# Nanobody interface with a Devosiaceae DUF3572 domain-containing protein

Target, a DUF3572 domain-containing protein from Devosiaceae (possibly a single domain of it): MRDRVDTQELLAVGDACLSWLAADVNELERFMALAGYSPQRLRESVGTRALAEGLVDYFGRHEALLLAMCANAGLDVNRVMRLWHGLNPQS

Starting nanobody (VHH): EVQLLESGGGLVQPGGSLRLSCAASGFLFFAHLMSWVRQAPGKGPEWVSGIFPSGIITYYARSVKGRFTISRDNSKNTLYLQMNSLRAEDTAVYYCARSYVRPVPGGIEFVVDYRGQGTLVTVSS

Structure prediction before any mutation:
Amino acid sequence: MRDRVDTQELLAVGDACLSWLAADVNELERFMALAGYSPQRLRESVGTRALAEGLVDYFGRHEALLLAMCANAGLDVNRVMRLWHGLNPQS
Amino acid sequence: EVQLLESGGGLVQPGGSLRLSCAASGFLFFAHLMSWVRQAPGKGPEWVSGIFPSGIITYYARSVKGRFTISRDNSKNTLYLQMNSLRAEDTAVYYCARSYVRPVPGGIEFVVDYRGQGTLVTVSS
Repeated sequence: MRDRVDTQELLAVGDACLSWLAADVNELERFMALAGYSPQRLRESVGTRALAEGLVDYFGRHEALLLAMCANAGLDVNRVMRLWHGLNPQS
Repeated sequence: EVQLLESGGGLVQPGGSLRLSCAASGFLFFAHLMSWVRQAPGKGPEWVSGIFPSGIITYYARSVKGRFTISRDNSKNTLYLQMNSLRAEDTAVYYCARSYVRPVPGGIEFVVDYRGQGTLVTVSS
């Protein structure tokens, strides 16, 4: 099993993703609709691995959004892409 | 209508402790970065501390690191600042602030987009 994603790093990136979405209500609502979150369920999920995985996956599938978030948050895009690939291993 | 209401300020002796609270409403508190900013008499504002949505990632100004602890309770829409080992130079009005980050050379910068009315902390003998 090659999925050895560090939970603390994953949670940190998830927080950055969520912070980015909080500045854009339309994008936040799109994530919530696609991932099946109500506002209450999203609030309850902050800090969980499951939410962080969903956020990283959302950004990983939307390259322009990922690049913008990483540039704004000062994150290394390559490290975030490695996290995303770790969550979505290929055969 | 973003609302941020600070409380818990007061008079305290050097070496003492104080805990500030900030009640937030009118926005999705749990999804926002939050900061504490202070303004000493006759001085410009000084960023003190910042915290990411989950509460796991925190940042501190060098002048307060090791003495102050920022935390949040997303179920209560409340931001906290635990201030220990207080010094006279910590005397200021402390503001709860909604923030975002932007990259700067060597790291990140917290940028305030909304702040409360503030709570006064006086550290004096």

The site is mostly helical. One target stretch runs from Leu11 to Ala22 and includes the acidic Asp15, another holds Leu42, Arg43 and Val46, and a third surrounds Asn72. Of the starting nanobody's binding loops, CDR1 spans the first two stretches, CDR2 lies along the first, and CDR3 reaches the third. Residues are numbered sequentially along each chain, without an antibody numbering scheme.

Every structure and every effect on binding described here is predicted by computation, not measured. Each mutant is built from and compared with the parent sequence, meaning the best design up to that point.

## CDR1 and CDR2 along the Asp15 helix

The first mutant has alanine in place of Pro53 and arginine in place of Gly55, both in CDR2. The proline rests against target Asp15, Leu18 and Ser19, while the glycine only grazes Asp15. Computed binding goes down sharply, and the nanobody can no longer be placed reliably on the target. Proline and glycine both have unusual backbone preferences, so replacing either may reshape the loop.

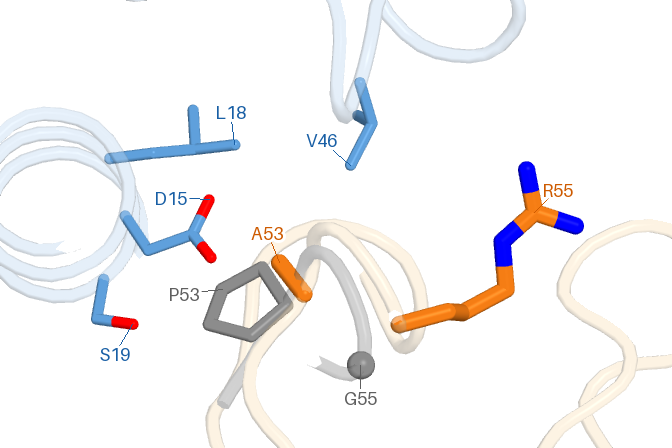
Alanine in place of Pro53 and arginine in place of Gly55 near target Asp15, Leu18 and Ser19, with old side chains gray, new ones orange and target residues blue. These views use one predicted model apiece and draw its polar contacts as dashes; the discussion ignores those that don't recur across predictions.

In CDR1, leucine in place of His32 changes a residue that lies against target Ala22. The edit is expected to reduce affinity, and no dependable bound arrangement emerges. Although leucine might seem a natural partner for alanine, the flat ring or polarity of histidine may suit this spot better.

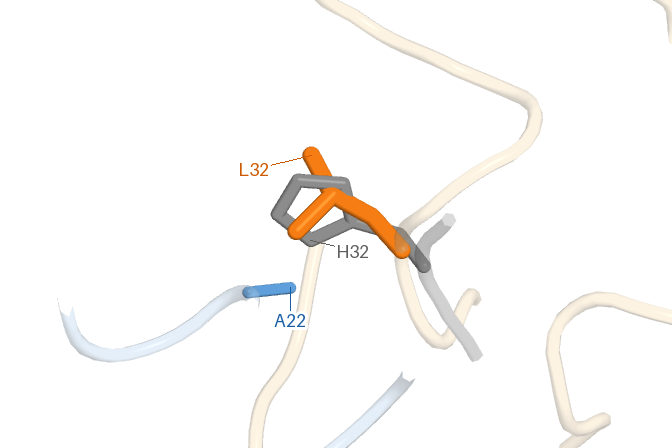
Leucine in place of His32, beside target Ala22.

Leucine in place of His32 is next combined with tyrosine in place of Phe30. The histidine meets target Ala22, and the phenylalanine sits against target Leu42, Arg43 and Val46. The modelled interface deteriorates severely, leaving the binding geometry uncertain. The loss exceeds that with leucine alone, which suggests that the tyrosine hydroxyl adds a cost. The starting design remains the parent sequence.

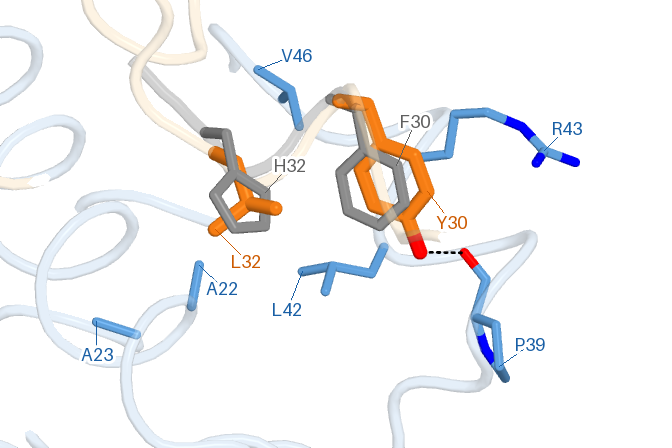
Tyrosine in place of Phe30 and leucine in place of His32, with target Ala22, Leu42, Arg43 and Val46.

## Contacts at Leu11 and Asn72

This mutant carries leucine in place of Ile56 in CDR2 and alanine in place of Pro103 in CDR3. The isoleucine contacts target Leu11, and the proline contacts target Ala71 and Asn72. The pair is predicted to strengthen binding greatly, and both edits enter the parent sequence.

Binder Ala103 now forms a backbone-to-backbone hydrogen bond with target Asn72. In CDR2, Leu56 only brushes target Leu11, while Ile57 gains contact with target Asp15. Unlike proline, alanine has a backbone NH and no constraining ring, which plausibly allows the new bond, though neither edit is tested alone.

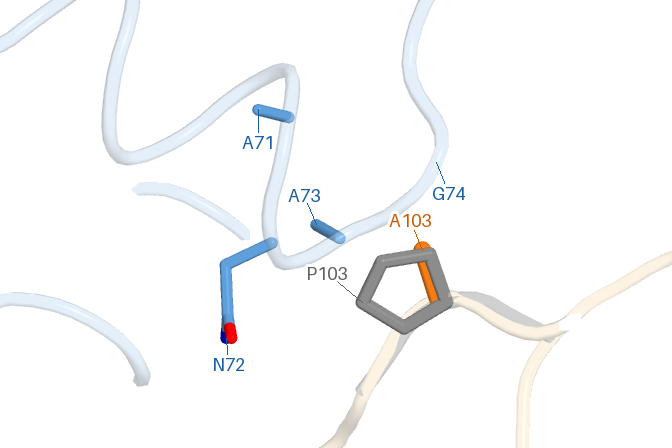
Alanine in place of Pro103, with target Ala71, Asn72, Ala73 and Gly74.

## Around Asp15, Leu18 and Pro39

Leucine in place of Ala31 in CDR1 comes with asparagine in place of Ser54 in CDR2. The alanine touches target Leu18, and the serine hydrogen-bonds to target Asp15 through both backbone and side chain. A large drop in affinity is expected, so neither edit is kept. The mutant has no well-defined position on the target, perhaps because one or both larger side chains crowd a close approach.

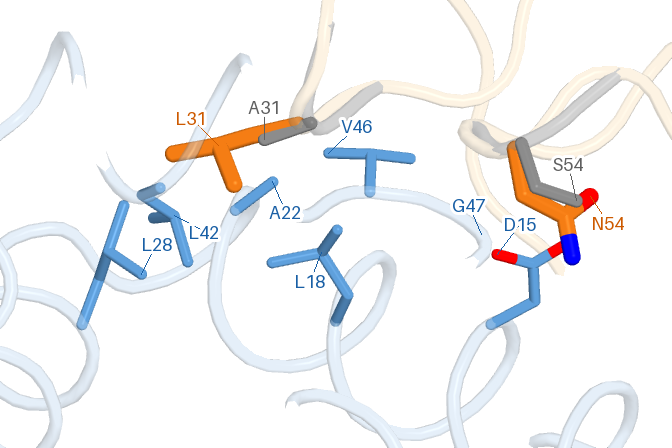
Asparagine in place of Ser54 and leucine in place of Ala31, overlaid on the parent's pose near target Asp15, Leu18 and Val46.

Serine in place of Phe52 removes a CDR2 ring that lies across target Asp15 and Ala16. Computed binding goes up, and the edit is carried forward. The serine stays in contact with Asp15 and also hydrogen-bonds to it. A small hydroxyl donor probably suits the carboxylate better than a nonpolar ring, which screens it from water without offering a hydrogen bond.

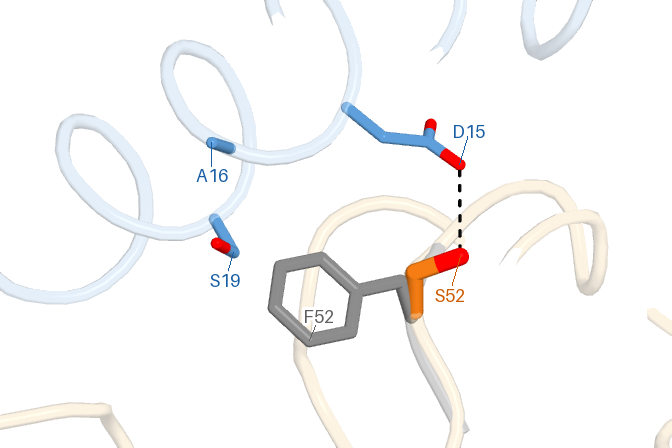
Serine in place of Phe52, with target Asp15, Ala16 and Ser19.

The next edits are phenylalanine in place of binder Leu28 in CDR1 and threonine in place of Ile57 in CDR2. The leucine scarcely reaches the target's own Leu28, and the isoleucine leans on target Ala12. The modelled interface improves, and both edits join the parent sequence. Binder Phe28 settles against target Leu28 and Pro39, whereas Thr57 has no lasting target contact. The ring's reach into this nonpolar patch is a likely reason, but the threonine may also contribute.

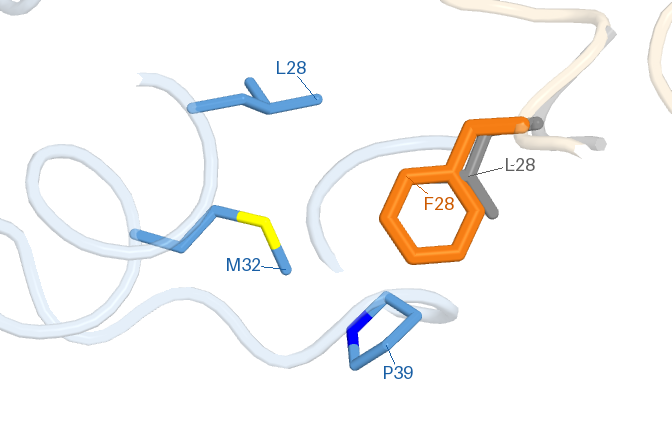
Phenylalanine in place of binder Leu28, with target Leu28, Met32 and Pro39.

## CDR3 at Asn72 and Ala73, with the neighboring loops

Within CDR3, one mutant puts threonine in place of Val101 and leucine in place of Ile108. The valine, whose backbone bonds to target Asn72 in the starting design, now rests on target Ala73, which the isoleucine just skims. Predicted affinity is essentially unchanged, and the parent sequence stands. Thr101 hydrogen-bonds to the backbone of target Asn72 while Leu108 takes up contact with Ala73, so gains and losses may cancel.

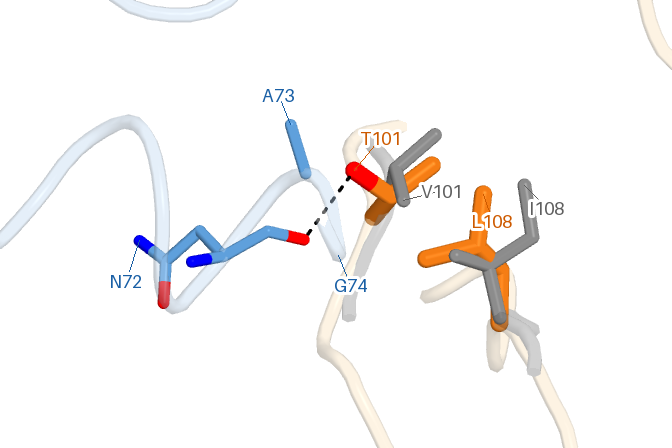
Threonine in place of Val101 and leucine in place of Ile108, with target Asn72, Ala73 and Gly74.

Isoleucine in place of Phe28 is paired with tyrosine in place of Arg102 in CDR3. The phenylalanine covers target Leu28 and Pro39, and the arginine makes marginal contact with target Asn72. These edits are predicted to weaken binding greatly. Ile28 loses target Pro39 and hardly reaches target Leu28, while Tyr102 stays as peripheral as the arginine. Lost ring contact is a plausible cause, though removing the positive charge could matter too.

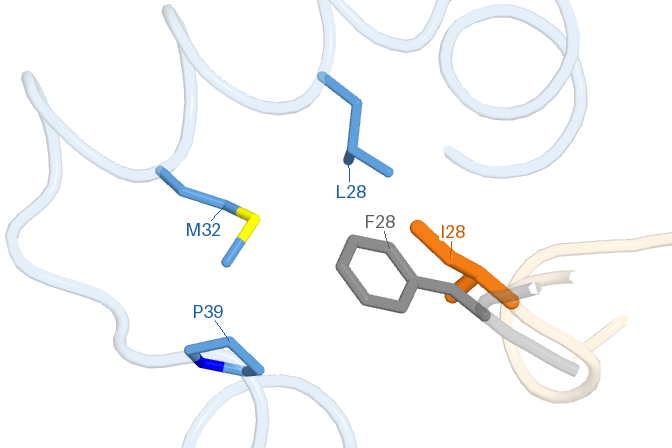
Isoleucine in place of Phe28, with target Leu28, Met32 and Pro39.

In CDR2, threonine in place of Ser52 and glutamate in place of Ser54 alter both serines that hydrogen-bond to target Asp15. Ser54 by now also touches target Val46. Computed binding falls steeply, and the complex is too uncertain for contacts to be read. Glutamate would bring a negative charge next to Asp15, and either replacement could add unwelcome bulk.

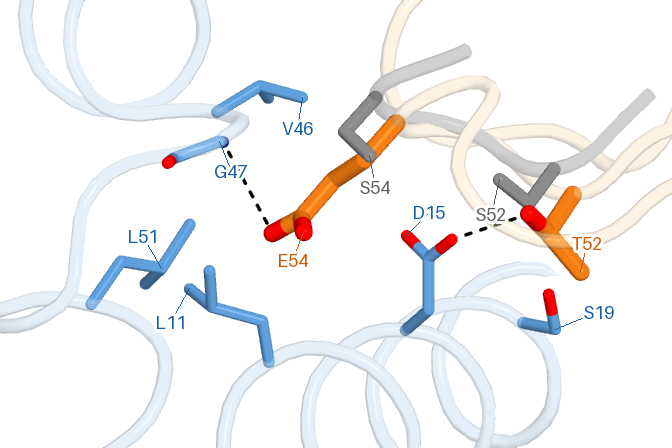
Glutamate in place of Ser54 and threonine in place of Ser52, with target Asp15, Ser19, Val46 and Gly47.

Serine in place of Gly106 adds a side chain at a CDR3 position with no persistent target contact. Computed binding stays about level, and the edit is not adopted. The serine finds no steady partner either, so the loop probably accommodates it away from the interface.

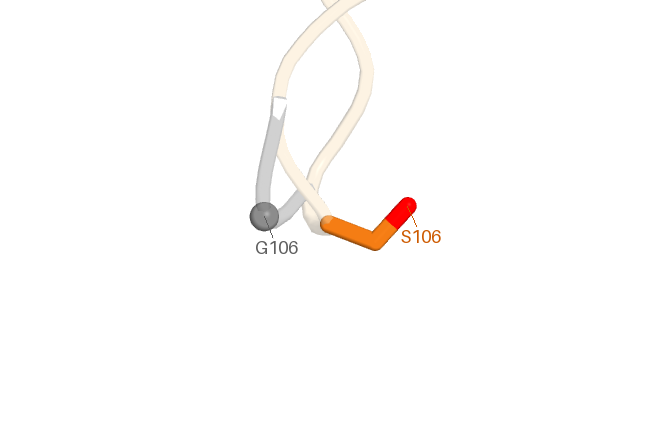
Serine in place of Gly106, with no target residue near enough to show.

## CDR2 between Asp15 and Val46

Another mutant has tryptophan in place of Ala31 and lysine in place of Ser54. The alanine sits against target Leu18, while the serine bonds to target Asp15 and touches Val46. The combination is expected to reduce affinity substantially, and it yields no trustworthy placement. Lysine could in principle pair with aspartate, but there may be too little room for one or both of these large side chains.

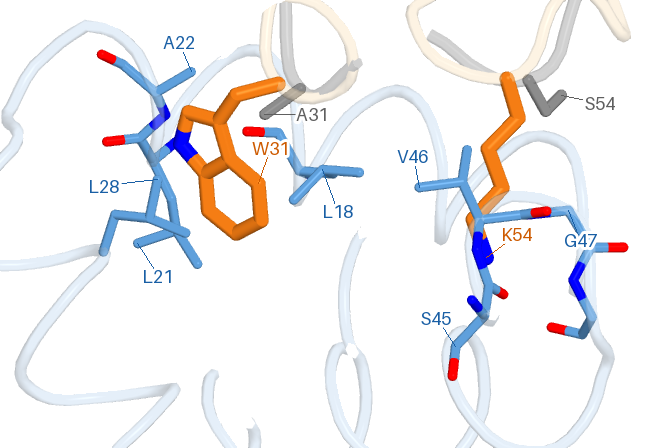
Lysine in place of Ser54 and tryptophan in place of Ala31, overlaid on the parent's pose near target Leu18, Ala22, Val46 and Gly47.

Threonine in place of Ser54, on its own, adds a methyl group to the residue between target Asp15 and Val46. The modelled interface deteriorates sharply. Threonine retains the backbone and side-chain hydrogen bonds to Asp15 and lies against target Asp15, Val46 and Gly47, so the contacts alone do not explain the loss. Crowding or loop strain is possible, and would fit the other mutants with larger residues here.

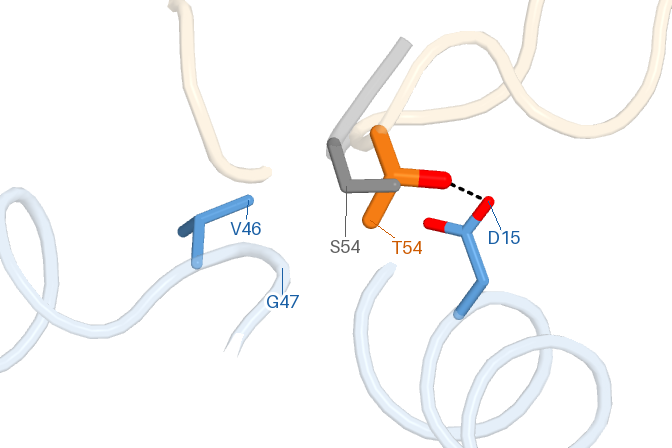
Threonine in place of Ser54, with target Asp15, Val46 and Gly47.

## CDR1 from Pro39 to Val46, with CDR2 and CDR3 contacts

Proline in place of Phe28 accompanies alanine in place of Val101. The phenylalanine contacts target Leu28 and Pro39, and the valine contacts target Ala73. Binding is predicted to be much weaker, with no clear docking arrangement. Both edits remove nonpolar surface, and proline may also distort CDR1, but their effects cannot be separated.

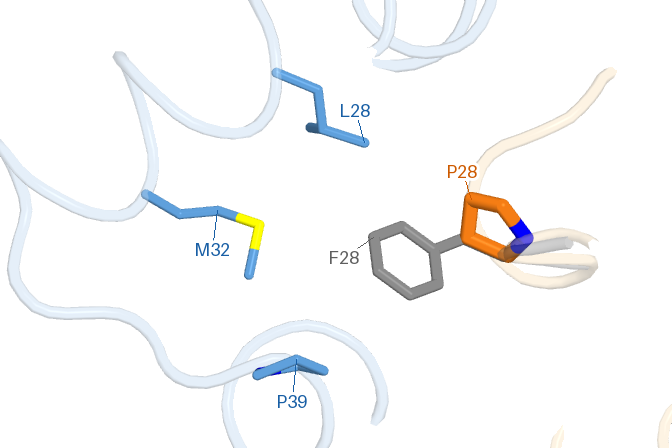
Proline in place of Phe28, with target Leu28, Met32 and Pro39.

Aspartate in place of Phe30 and arginine in place of Ser52 bring charges into CDR1 and CDR2. In the parent sequence, the ring lies against target Leu42, Arg43 and Val46, and the serine bonds to target Asp15. Computed binding goes down by a wide margin, and the nanobody's position becomes unreliable. Salt bridges to Arg43 and Asp15 are conceivable, but losing the ring or forcing in a long arginine probably costs more.

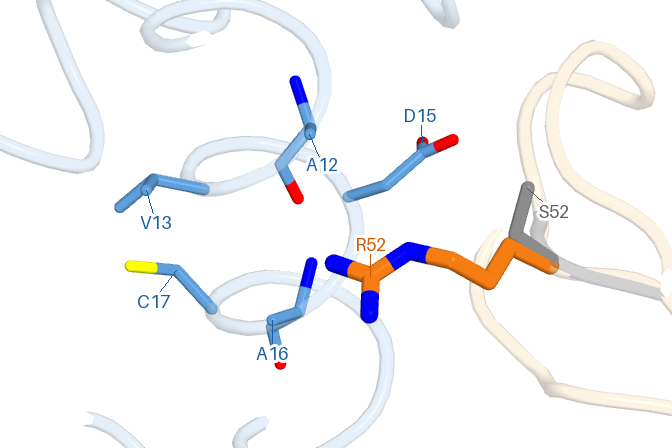
Arginine in place of Ser52, overlaid on the parent's pose near target Ala12, Asp15 and Ala16.

Methionine in place of Phe30 is tried with threonine in place of Ser54. Both original residues touch target Val46, with the ring also meeting Leu42 and Arg43 and the serine bonding to Asp15. Expected affinity drops heavily, and the bound geometry is unresolved. The threonine alone already brings a large predicted loss, so this mutant says little about methionine.

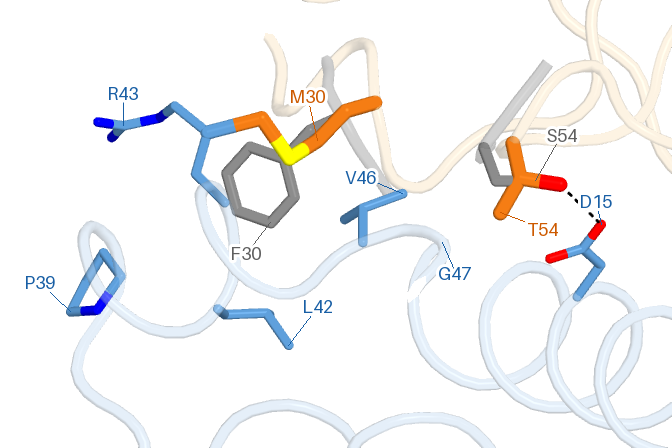
Methionine in place of Phe30 and threonine in place of Ser54, with target Asp15, Leu42, Arg43 and Val46.

Histidine in place of Ser52 comes with threonine in place of Arg102. The serine hydrogen-bonds to target Asp15, and the arginine lightly brushes target Asn72. This mutant is predicted to weaken binding. His52 lies on target Asp15 and Ala16 without the hydrogen bond, much like the original phenylalanine, and Thr102 remains at the fringe of Asn72. The missing bond is a likely cause, although the CDR3 edit may share in the loss.

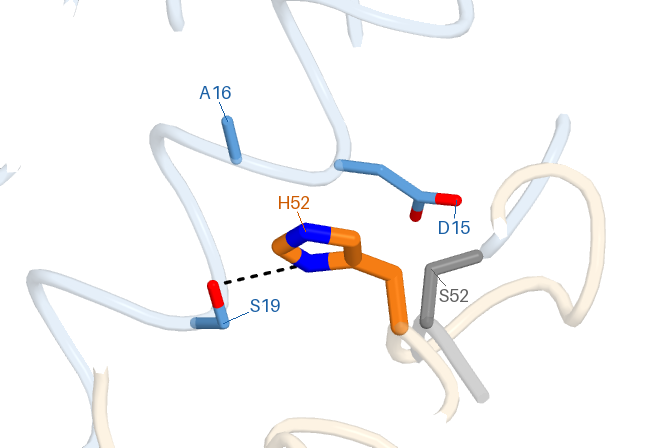
Histidine in place of Ser52, with target Asp15, Ala16 and Ser19.

Tyrosine in place of Phe30 is combined with histidine in place of Val101. The phenylalanine contacts target Leu42, Arg43 and Val46, and the valine contacts target Ala73. The modelled interface deteriorates.

Tyr30 keeps the ring contacts and hydrogen-bonds to the backbone of target Pro39, but binder Phe28 loses Pro39, and His101 only grazes target Asn72 and Ala73. Elsewhere, binder His32 gains a hydrogen bond to the backbone of target Ala22, and binder Ala103 and Ile108 settle against target Asn72 and Ala73, respectively. The nonpolar contact lost at binder positions 28 and 101 may outweigh these additions.

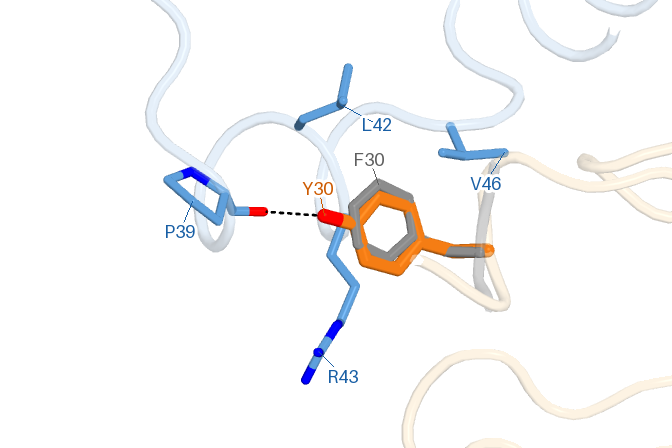
Tyrosine in place of Phe30, with target Pro39, Leu42, Arg43 and Val46.

## The whole interface

The best design overall carries phenylalanine in place of Leu28, serine in place of Phe52, leucine in place of Ile56, threonine in place of Ile57 and alanine in place of Pro103. Its interface is modelled with confidence, and it is predicted to bind much more strongly than the starting nanobody.

Final nanobody: EVQLLESGGGLVQPGGSLRLSCAASGFFFFAHLMSWVRQAPGKGPEWVSGISPSGLTTYYARSVKGRFTISRDNSKNTLYLQMNSLRAEDTAVYYCARSYVRAVPGGIEFVVDYRGQGTLVTVSS

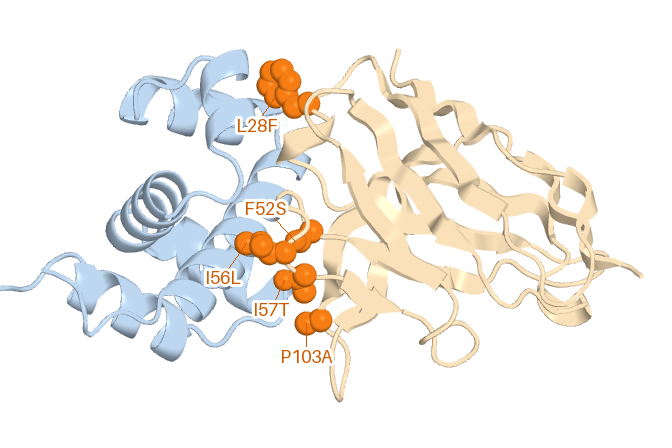
The final complex, with the target pale blue, the binder pale orange and side chains that differ from the start as orange spheres.

In CDR2, the predictions favor small hydrogen-bond donors around target Asp15. Ser52 and Ser54 fill this role, each supported by a single-edit comparison, with Pro53 seated on the helix between them. In CDR1 they favor phenylalanine at position 28, against target Leu28 and Pro39, and at position 30, against target Leu42, Arg43 and Val46, along with a small Ala31 over target Leu18. Those preferences, like that for Pro53, rest on paired edits, whereas His32 at target Ala22 is preferred to leucine directly.

In CDR3, the favored arrangement has Ala103 bonded backbone to backbone with target Asn72, though its benefit is seen only alongside Leu56. Val101 rests on target Ala73, and modest changes at binder positions 101, 106 and 108 appear to be tolerated.

The predictions argue against enlarging Ser54, even to threonine, and against rings at position 52. With less certainty, they discourage bulk at position 31, loss of either CDR1 phenylalanine at the interface, changes to the Pro53 and Gly55 pair, and charged replacements whose only merit is an opposite charge nearby on the target.